Point mutations in a minibinder against an Actinomycetota pentapeptide repeat-containing protein

Target sequence: MQDSTPAVPLGTVVNGCRMQVKAKCPYVNLSTQNLSNVELSLSDLRGANFEGVGATSMNAPLSKATRLRGAGGNFQVAGFGFSDLTKADLTKAELSFAAFSFADLDGANMTAANLAFGDLSGASLVGANLSGVNLSDSNAIGADFTSANLRGANLSDADLTGADLTNVLTDGAIFCNTLMPDGSVARPTKGLCPLQTEP

Starting binder: MIEERKEDRDEWVLDLAKAVDKLLDRLPTLSDETAKVLLKKAIKFFEKEFKILSKEFSPDDKEFIKEMIEELKEYVE

The predicted pose of the binder on its target:
Amino acid sequence: MQDSTPAVPLGTVVNGCRMQVKAKCPYVNLSTQNLSNVELSLSDLRGANFEGVGATSMNAPLSKATRLRGAGGNFQVAGFGFSDLTKADLTKAELSFAAFSFADLDGANMTAANLAFGDLSGASLVGANLSGVNLSDSNAIGADFTSANLRGANLSDADLTGADLTNVLTDGAIFCNTLMPDGSVARPTKGLCPLQTEP
Amino acid sequence: MIEERKEDRDEWVLDLAKAVDKLLDRLPTLSDETAKVLLKKAIKFFEKEFKILSKEFSPDDKEFIKEMIEELKEYVE
């Protein structure tokens, strides 16, 4: 039997961190591991190194992940609902379909991340760096982007109803078929929105 | 002197209560429609997650969480 690269099983110890609900793994090095489908609900992941991780469908709601180092990680379909990701580094992370509902992402660096079809509803992103992020088709209902950097972001087909855009930087951002905070639709179209152009 | 039973609460339950308070603090800044959407979504999230995670909490903590969910439901109504 010879198959795909296996994800670590639940309960496996990786660099001193047991892959389980309520894991106590601050500052653990999990870089480049395959953590697909791992359950890390209610876990302490503060400062943990997830750089280059394969974490498709990893589930870590209700977790402490302040300053988590996730640059370049694959978090497709991952769940972080109600998690504390303040000042996390998710630069260039693959986050399509990821759930951050009600998460705290204040001060996080998400530069050039792919959050297409992501869920940021009710999330806090105060002061976050989202420059060049792909938020197309995302749900950001009621999200707090106060003082965030959205320069060059793709918000095509995103739902920003009720979002707070106070002091947001938007140079080069794409607002095409975007539900704006007041419920109006920016640049309505029946066809595809333009591709994000370079800044 | 106020006596506290800190051992009676899972640390994560207290963190959860803080997150819910943060949500409730946002509600006055939102339209009624948006607030209801977020509240219903939070309720659905908690009902799903605590069904899955129920074994992780003491009976006292489960009751606290249940009361919190019911409080959120009152805000929707």
């Amino acid at each position: 039997m010879q198959d795909s690269t296996p994800a670590v099983p639940l309960g496996t110890v990786v660099n001193g961190c047991r892959m389980q609900v309520k894991a106590k793994c601050p500052y653990v090095n999990l870089s480049t591991q395959n953590l697909s489908n791992v359950e890390l609900s209610l876990s302490d992941l503060r400062g943990a190194n997830f750089e280059g991780v394969g974490a498709t469908s990893m589930n870590a709601p209700l977790s402490k992940a302040t300053r988590l180092r996730g640059a370049g990680g694959n978090f497709q379909v991952a769940g972080f609902g109600f998690s504390d990701l303040t000042k996390a580094d998710l630069t260039k992370a693959e986050l399509s379909f990821a759930a951050f509902s009600f998460a705290d992402l204040d001060g996080a660096n998400m530069t050039a991340a792919n959050l297409a079809f992501g869920d940021l509803s009710g999330a806090s992103l105060v002061g976050a760096n989202l420059s060049g992020v792909n938020l197309s088709d995302s749900n950001a209902i009621g999200a707090d982007f106060t003082s965030a950097n959205l320069r060059g972001a793709n918000l095509s087909d995103a739902d920003l109803t009720g979002a707070d855009l106070t002091n947001v930087l938007t140079d080069g951002a794409i607002f095409c078929n975007t539900l704006m905070p007041d419920g109006s639709v920016a640049r309505p179209t029946k066809g595809l929105c333009p591709l994000q152009t370079e800044p | 002197m106020i006596e506290e039973r800190k051992e009676d609460r899972d640390e994560w339950v207290l963190d959860l209560a803080k997150a819910v308070d943060k949500l409730l603090d946002r509600l006055p800044t939102l339209s009624d429609e948006t607030a209801k959407v977020l509240l219903k979504k939070a309720i659905k999230f908690f009902e799903k997650e605590f069904k899955i995670l129920s074994k992780e909490f003491s009976p006292d903590d489960k009751e606290f969480i249940k009361e919190m969910i019911e409080e959120l439901k009152e805000y929707v109504e």

All structures and binding outcomes here are predictions, with no experimental measurements behind them.

1. Relative to the template (the best design so far, initially the starting binder), a candidate with lysine in place of Arg26 and phenylalanine in place of Glu49 was predicted to bind worse. Lys26 kept the hydrogen bond to the target's Gly142 backbone but no longer lay against Asp144. Phe49 traded target Pro61 for Leu42 and Leu62, while binder Leu53 lost target Val21 and Ser41, suggesting that the ring disturbed nearby packing.

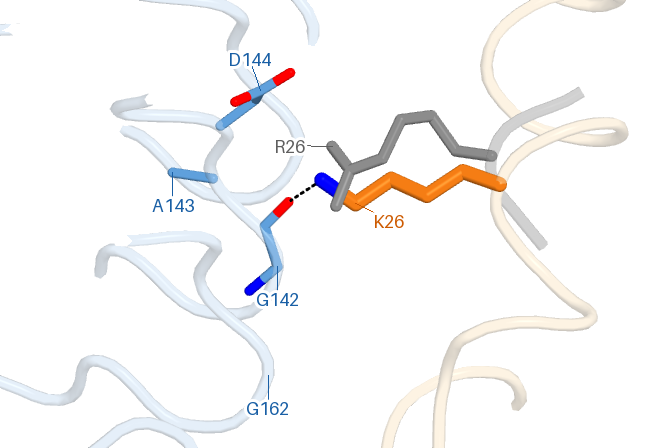
Lysine (orange) in place of Arg26 (gray), with target Gly142 and Asp144 (blue). Dashes in these pictures mark polar contacts in a single prediction; only those that persist from model to model count as bonds in the text.

2. Phenylalanine in place of Leu30, with methionine in place of Ala42, gave a binder predicted to be on par with the template. Loop residue Phe30 rested on target Gly142 and Gly162, where leucine had only grazed the latter. Met42 met the same target rings as alanine, Phe82 and Phe102. The extra bulk brought no evident net gain, and the template stayed.

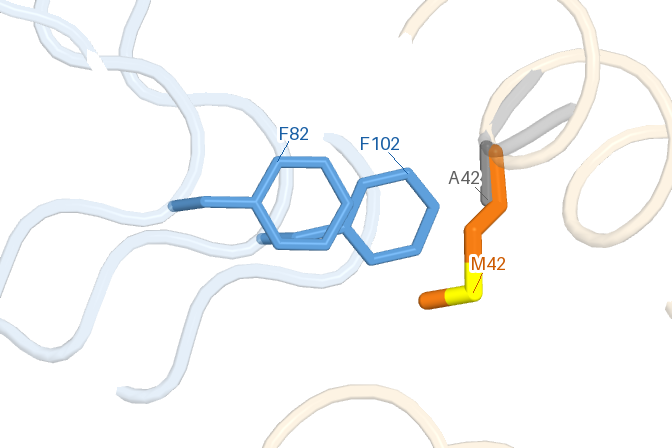
Methionine in place of Ala42, with target Phe82 and Phe102.

3. The candidate with isoleucine in place of Ala19 and tyrosine in place of Phe57 was expected to bind less tightly than the template. Ile19 extended beyond target Phe82 to Asp84 and Asp104, plausibly a poor match between hydrocarbon and carboxylates. Tyr57 still touched target Leu42, but binder Leu53 lost that contact, and binder Arg9 came near the like-charged target Lys22.

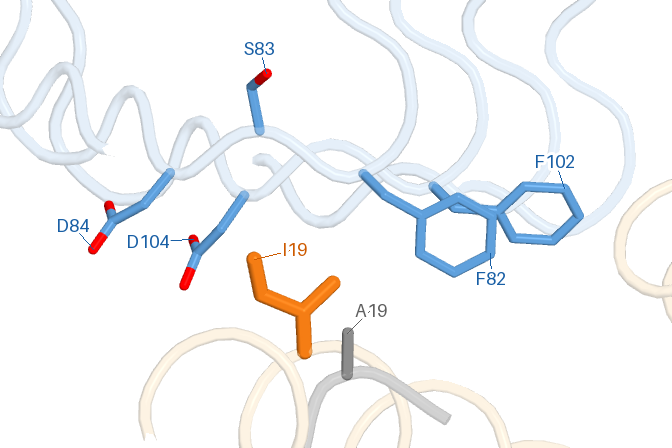
Isoleucine in place of Ala19, with target Phe82, Asp84 and Asp104.

4. In silico, leucine in place of both Ala42 and Glu56 lowered affinity sharply. Leu42 of the binder kept alanine's aromatic partners. Glu56 had nestled against target Val21, Lys22 and Leu42, with a backbone hydrogen bond to that lysine, whereas Leu56 hardly reached them. This end of the third helix may have loosened, though neither mutation was tested alone.

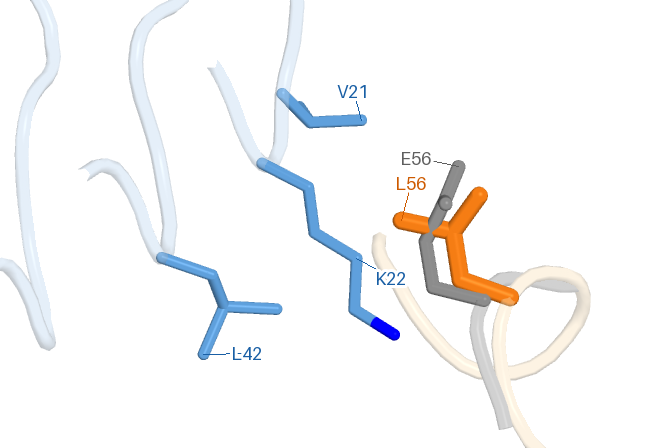
Leucine in place of Glu56, with target Val21, Lys22 and Leu42.

5. With phenylalanine in place of Leu38 and lysine in place of Phe45, binding was expected to fall far below the template's. Leu38 had sat among target Phe102, Ser121, Gly122 and Ile141, and Phe45 among Pro61, Leu62, Gly81 and Phe82. The candidate could not be placed reliably on the target, so any explanation is inference: the ring may have crowded one site, and the charge been costly to bury in the other.

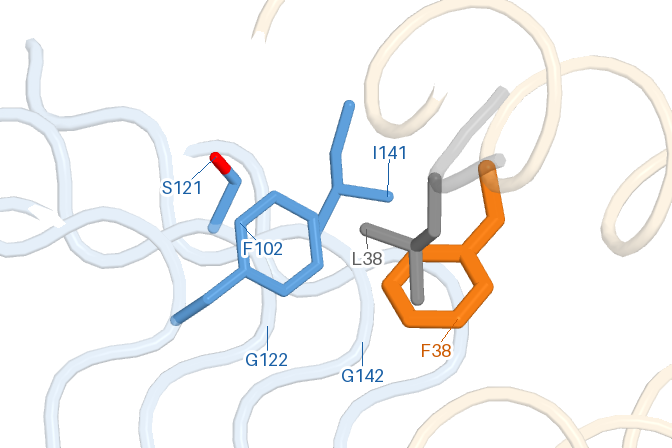
Phenylalanine in place of Leu38, with target Phe102, Ser121, Gly122 and Ile141.

6. For isoleucine in place of Trp12 and alanine in place of Glu49, predicted binding deteriorated. Trp12, in the second helix, had covered target Leu42, Ser43, Asp44 and Lys64 and hydrogen-bonded to the Leu42 backbone. Ile12 retained only the Leu42 packing, and Ala49 fell short of target Pro61. Both gave up contact with little in return.

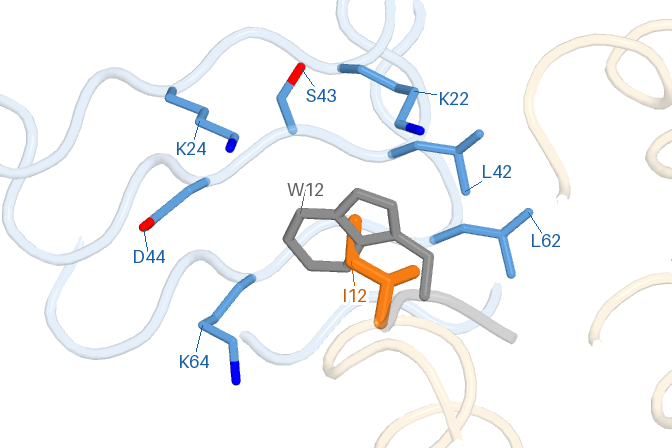
Isoleucine in place of Trp12, with target Leu42, Ser43, Asp44 and Lys64.

7. Relative to the template, a candidate with tyrosine in place of Thr34 and tryptophan in place of Glu56 was predicted to bind worse. Tyr34 settled onto target Thr161 and Gly162, which threonine had only brushed. Trp56 kept target Val21 and the backbone hydrogen bond but stopped packing against target Lys22 and Leu42, which may have outweighed the new contact.

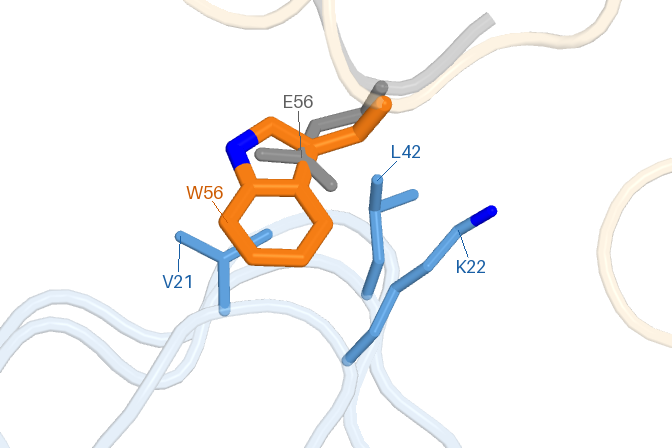
Tryptophan in place of Glu56, with target Val21, Lys22 and Leu42.

8. Lysine in place of Leu38, with leucine in place of Glu56, was expected to make a far poorer binder than the template. No trustworthy bound arrangement emerged. A charge beside target Phe102 and Ile141 could be unfavorable, but Leu56 had also featured in the large predicted drop of candidate 4, so either mutation could be responsible.

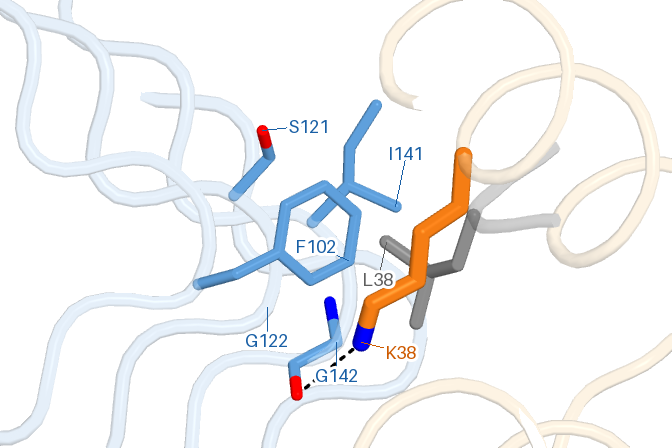
Lysine in place of Leu38, with target Phe102 and Ile141.

9. The candidate with phenylalanine in place of binder Lys22 and tyrosine in place of Phe45 was predicted to bind much less tightly. Phe22 gave up the salt bridge to target Asp104 and scarcely reached Gly122. Tyr45 gained a hydrogen bond to the target's Gly81 backbone but lost Leu62. The new bond apparently could not compensate for the missing charge pair and hydrophobic packing.

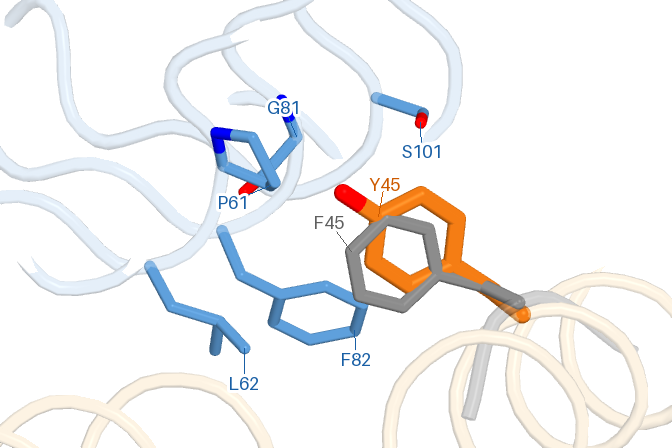
Tyrosine in place of Phe45, with target Pro61, Leu62, Gly81 and Phe82.

10. In silico, arginine in place of both binder Lys22 and Glu49 lowered affinity. Arg22 preserved the salt bridge to target Asp104, and Arg49 stayed on target Pro61 while adding a hydrogen bond to Asn59. Binder Trp12 and Glu56 each shed some packing, but the contacts do not clearly explain the result.

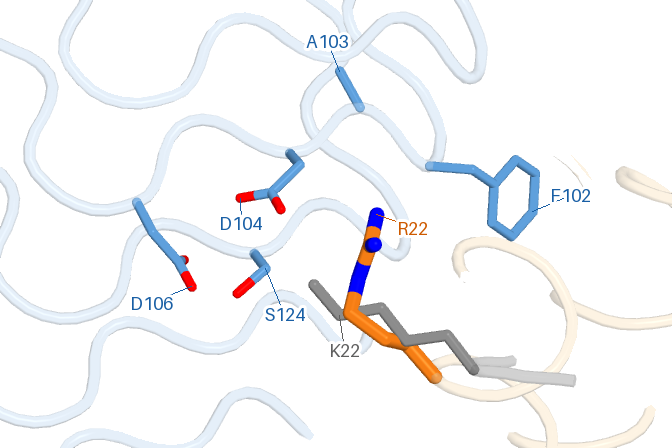
Arginine in place of binder Lys22, with target Asp104.

11. With lysine in place of Trp12 and tryptophan in place of Ala19, binding was expected to decrease. Lys12 touched only target Leu42 and brought positive charge to a lysine-rich part of the target. Trp19 found no partner beyond alanine's, target Phe82. Meanwhile binder Ala42 lost that ring, and binder Asp15 lost its salt bridge to target Lys64.

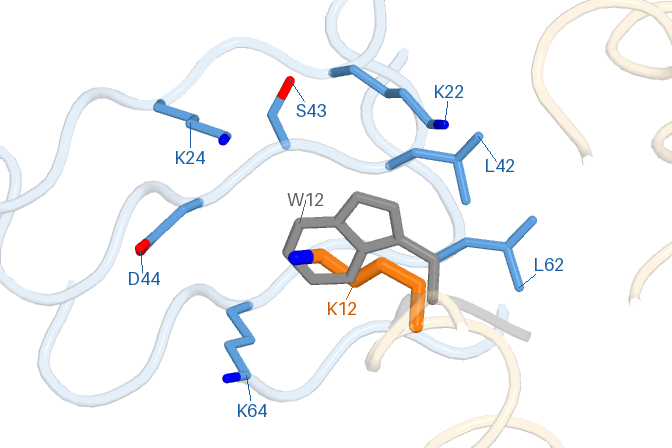
Lysine in place of Trp12, with target Lys22, Lys24, Leu42 and Lys64.

12. For glutamate in place of Trp12 and methionine in place of Leu16, predicted binding improved. Glu12 gave up most of tryptophan's contacts but kept target Leu42 and formed a salt bridge to Lys24, something neither isoleucine nor lysine could offer. Met16 leaned on target Leu62, which leucine had only skimmed, and binder Phe46 joined it there. Charge pairing and fuller packing may both have helped, and this candidate became the template.

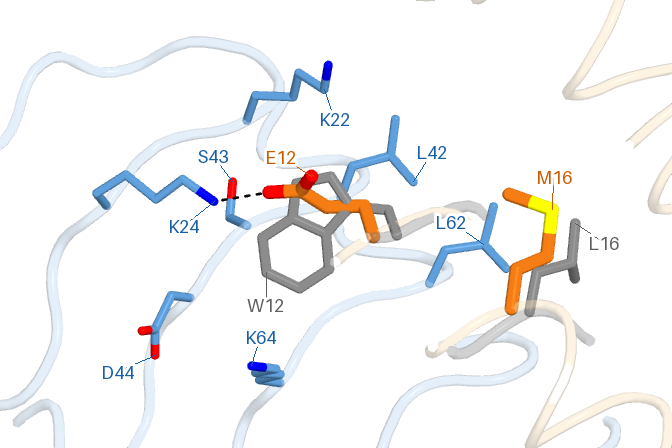
Glutamate in place of Trp12 and methionine in place of Leu16, with target Lys24, Leu42 and Leu62.

13. Relative to the new template, a candidate with leucine in place of Glu11 and lysine in place of Arg26 was predicted to bind worse. Leu11 made no lasting target contact, forfeiting the salt bridge to Lys64. In this template, Arg26 hydrogen-bonded to the backbones of target Gly122 and Gly142, while Lys26 reached only Gly142. Arginine's broad guanidinium group seemed better suited to this exposed backbone.

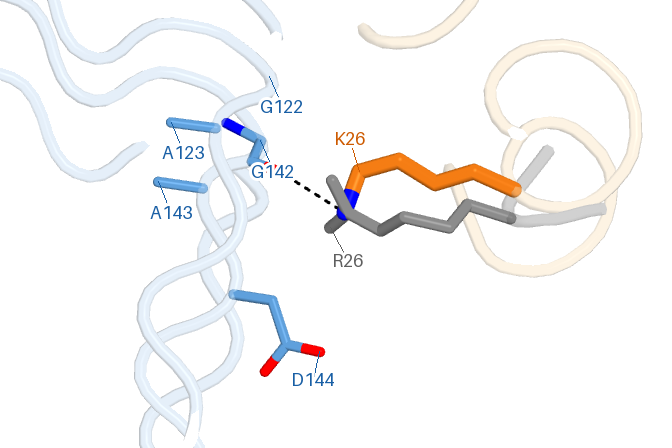
Lysine in place of Arg26, with target Gly122 and Gly142.

14. Phenylalanine in place of Leu30, with threonine in place of Leu38, was expected to give a poorer binder than the template. Phe30 touched target Gly142, but the shorter Thr38 held only Phe102, losing Ser121, Gly122 and Ile141. Since Phe30 had appeared in the roughly neutral candidate 2, the underfilled site at position 38 was the likelier cause.

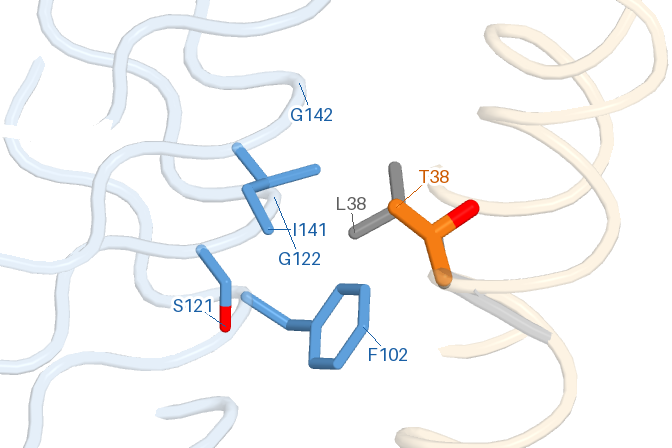
Threonine in place of Leu38, with target Phe102, Ser121, Gly122 and Ile141.

15. The candidate with glutamine in place of Arg26 and glutamate in place of Lys41 was expected to bind less tightly. Gln26, like lysine, bonded to target Gly142 but not Gly122. Lys41 had formed a salt bridge to target Asp119 and a hydrogen bond to Ser121. Glu41 lost both and, though still on Phe102, put negative charge near Asp119, presumably causing repulsion.

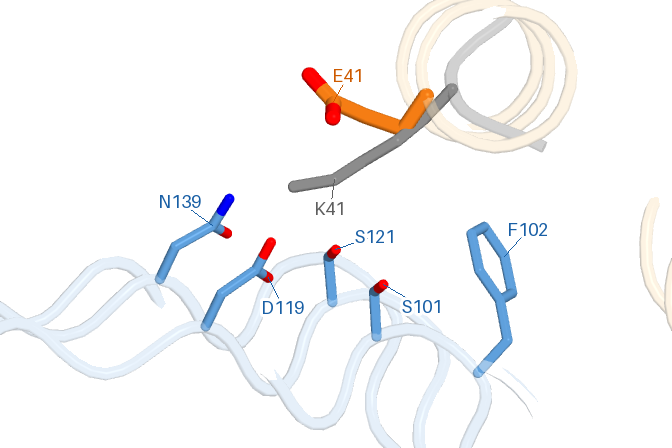
Glutamate in place of Lys41, with target Phe102, Asp119 and Ser121.

16. In silico, phenylalanine in place of Asp15 with glutamine in place of Ala19 raised affinity. Phe15 exchanged a salt bridge to target Lys64 for broad packing across Leu62, Ser63, Lys64 and Asp84, while binder Glu11 still paired with that lysine. Gln19 stayed against target Phe82 and hydrogen-bonded to its backbone, which isoleucine and tryptophan had not done. Either gain may have mattered, and both mutations were kept.

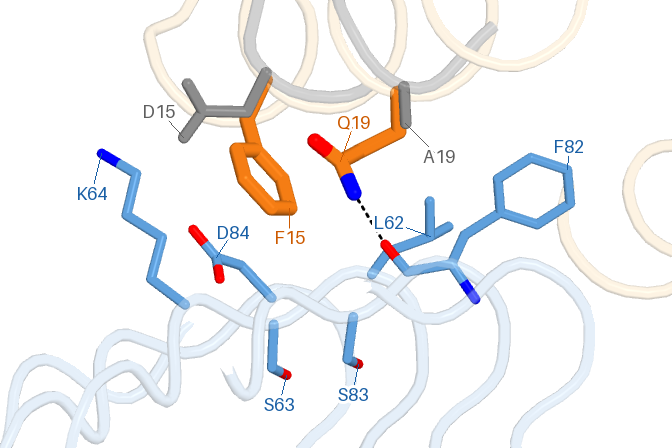
Phenylalanine in place of Asp15 and glutamine in place of Ala19, with target Leu62, Ser63, Lys64, Phe82 and Asp84.

Candidate 16 was the best design overall, combining Glu12, Phe15, Met16 and Gln19, and was predicted to bind better than the starting binder.

Final binder: MIEERKEDRDEEVLFMAKQVDKLLDRLPTLSDETAKVLLKKAIKFFEKEFKILSKEFSPDDKEFIKEMIEELKEYVE

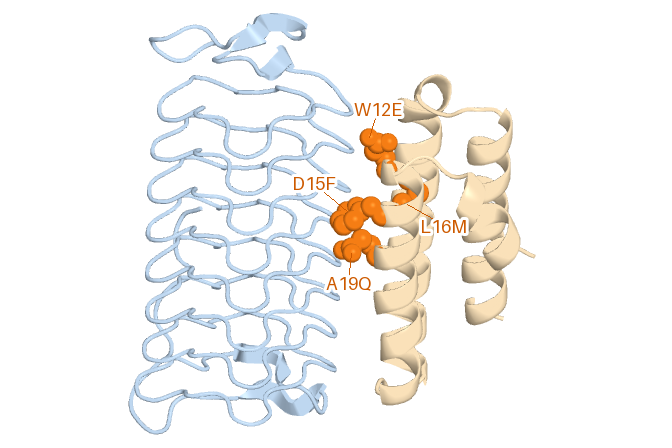
The final complex, with the target pale blue, the binder pale orange and the side chains that differ from the start as orange spheres.

The predictions favored a hydrophobic center over target Leu62, Phe82 and Phe102, supplied by binder Phe15, Met16, Leu23, Leu38, Ala42, Phe45 and Phe46, with Leu53 covering target Val21 and Leu42. Around it they favored complementary charges: binder acids at 10, 11 and 12 facing target Lys22, Lys64 and Lys24, and binder lysines at 22 and 41 facing target Asp104 and Asp119. Gln19 and Arg26 supplied hydrogen bonds to the target's backbone.

Because mutations came in pairs, the cautions about single positions are tentative. The predictions argued against replacing binder Leu38, Phe45, Glu49 or Glu56, shortening Arg26, putting large hydrophobic residues at 19, or placing like charges together. The favored candidates each combined fuller packing around target Leu62 with a new polar interaction.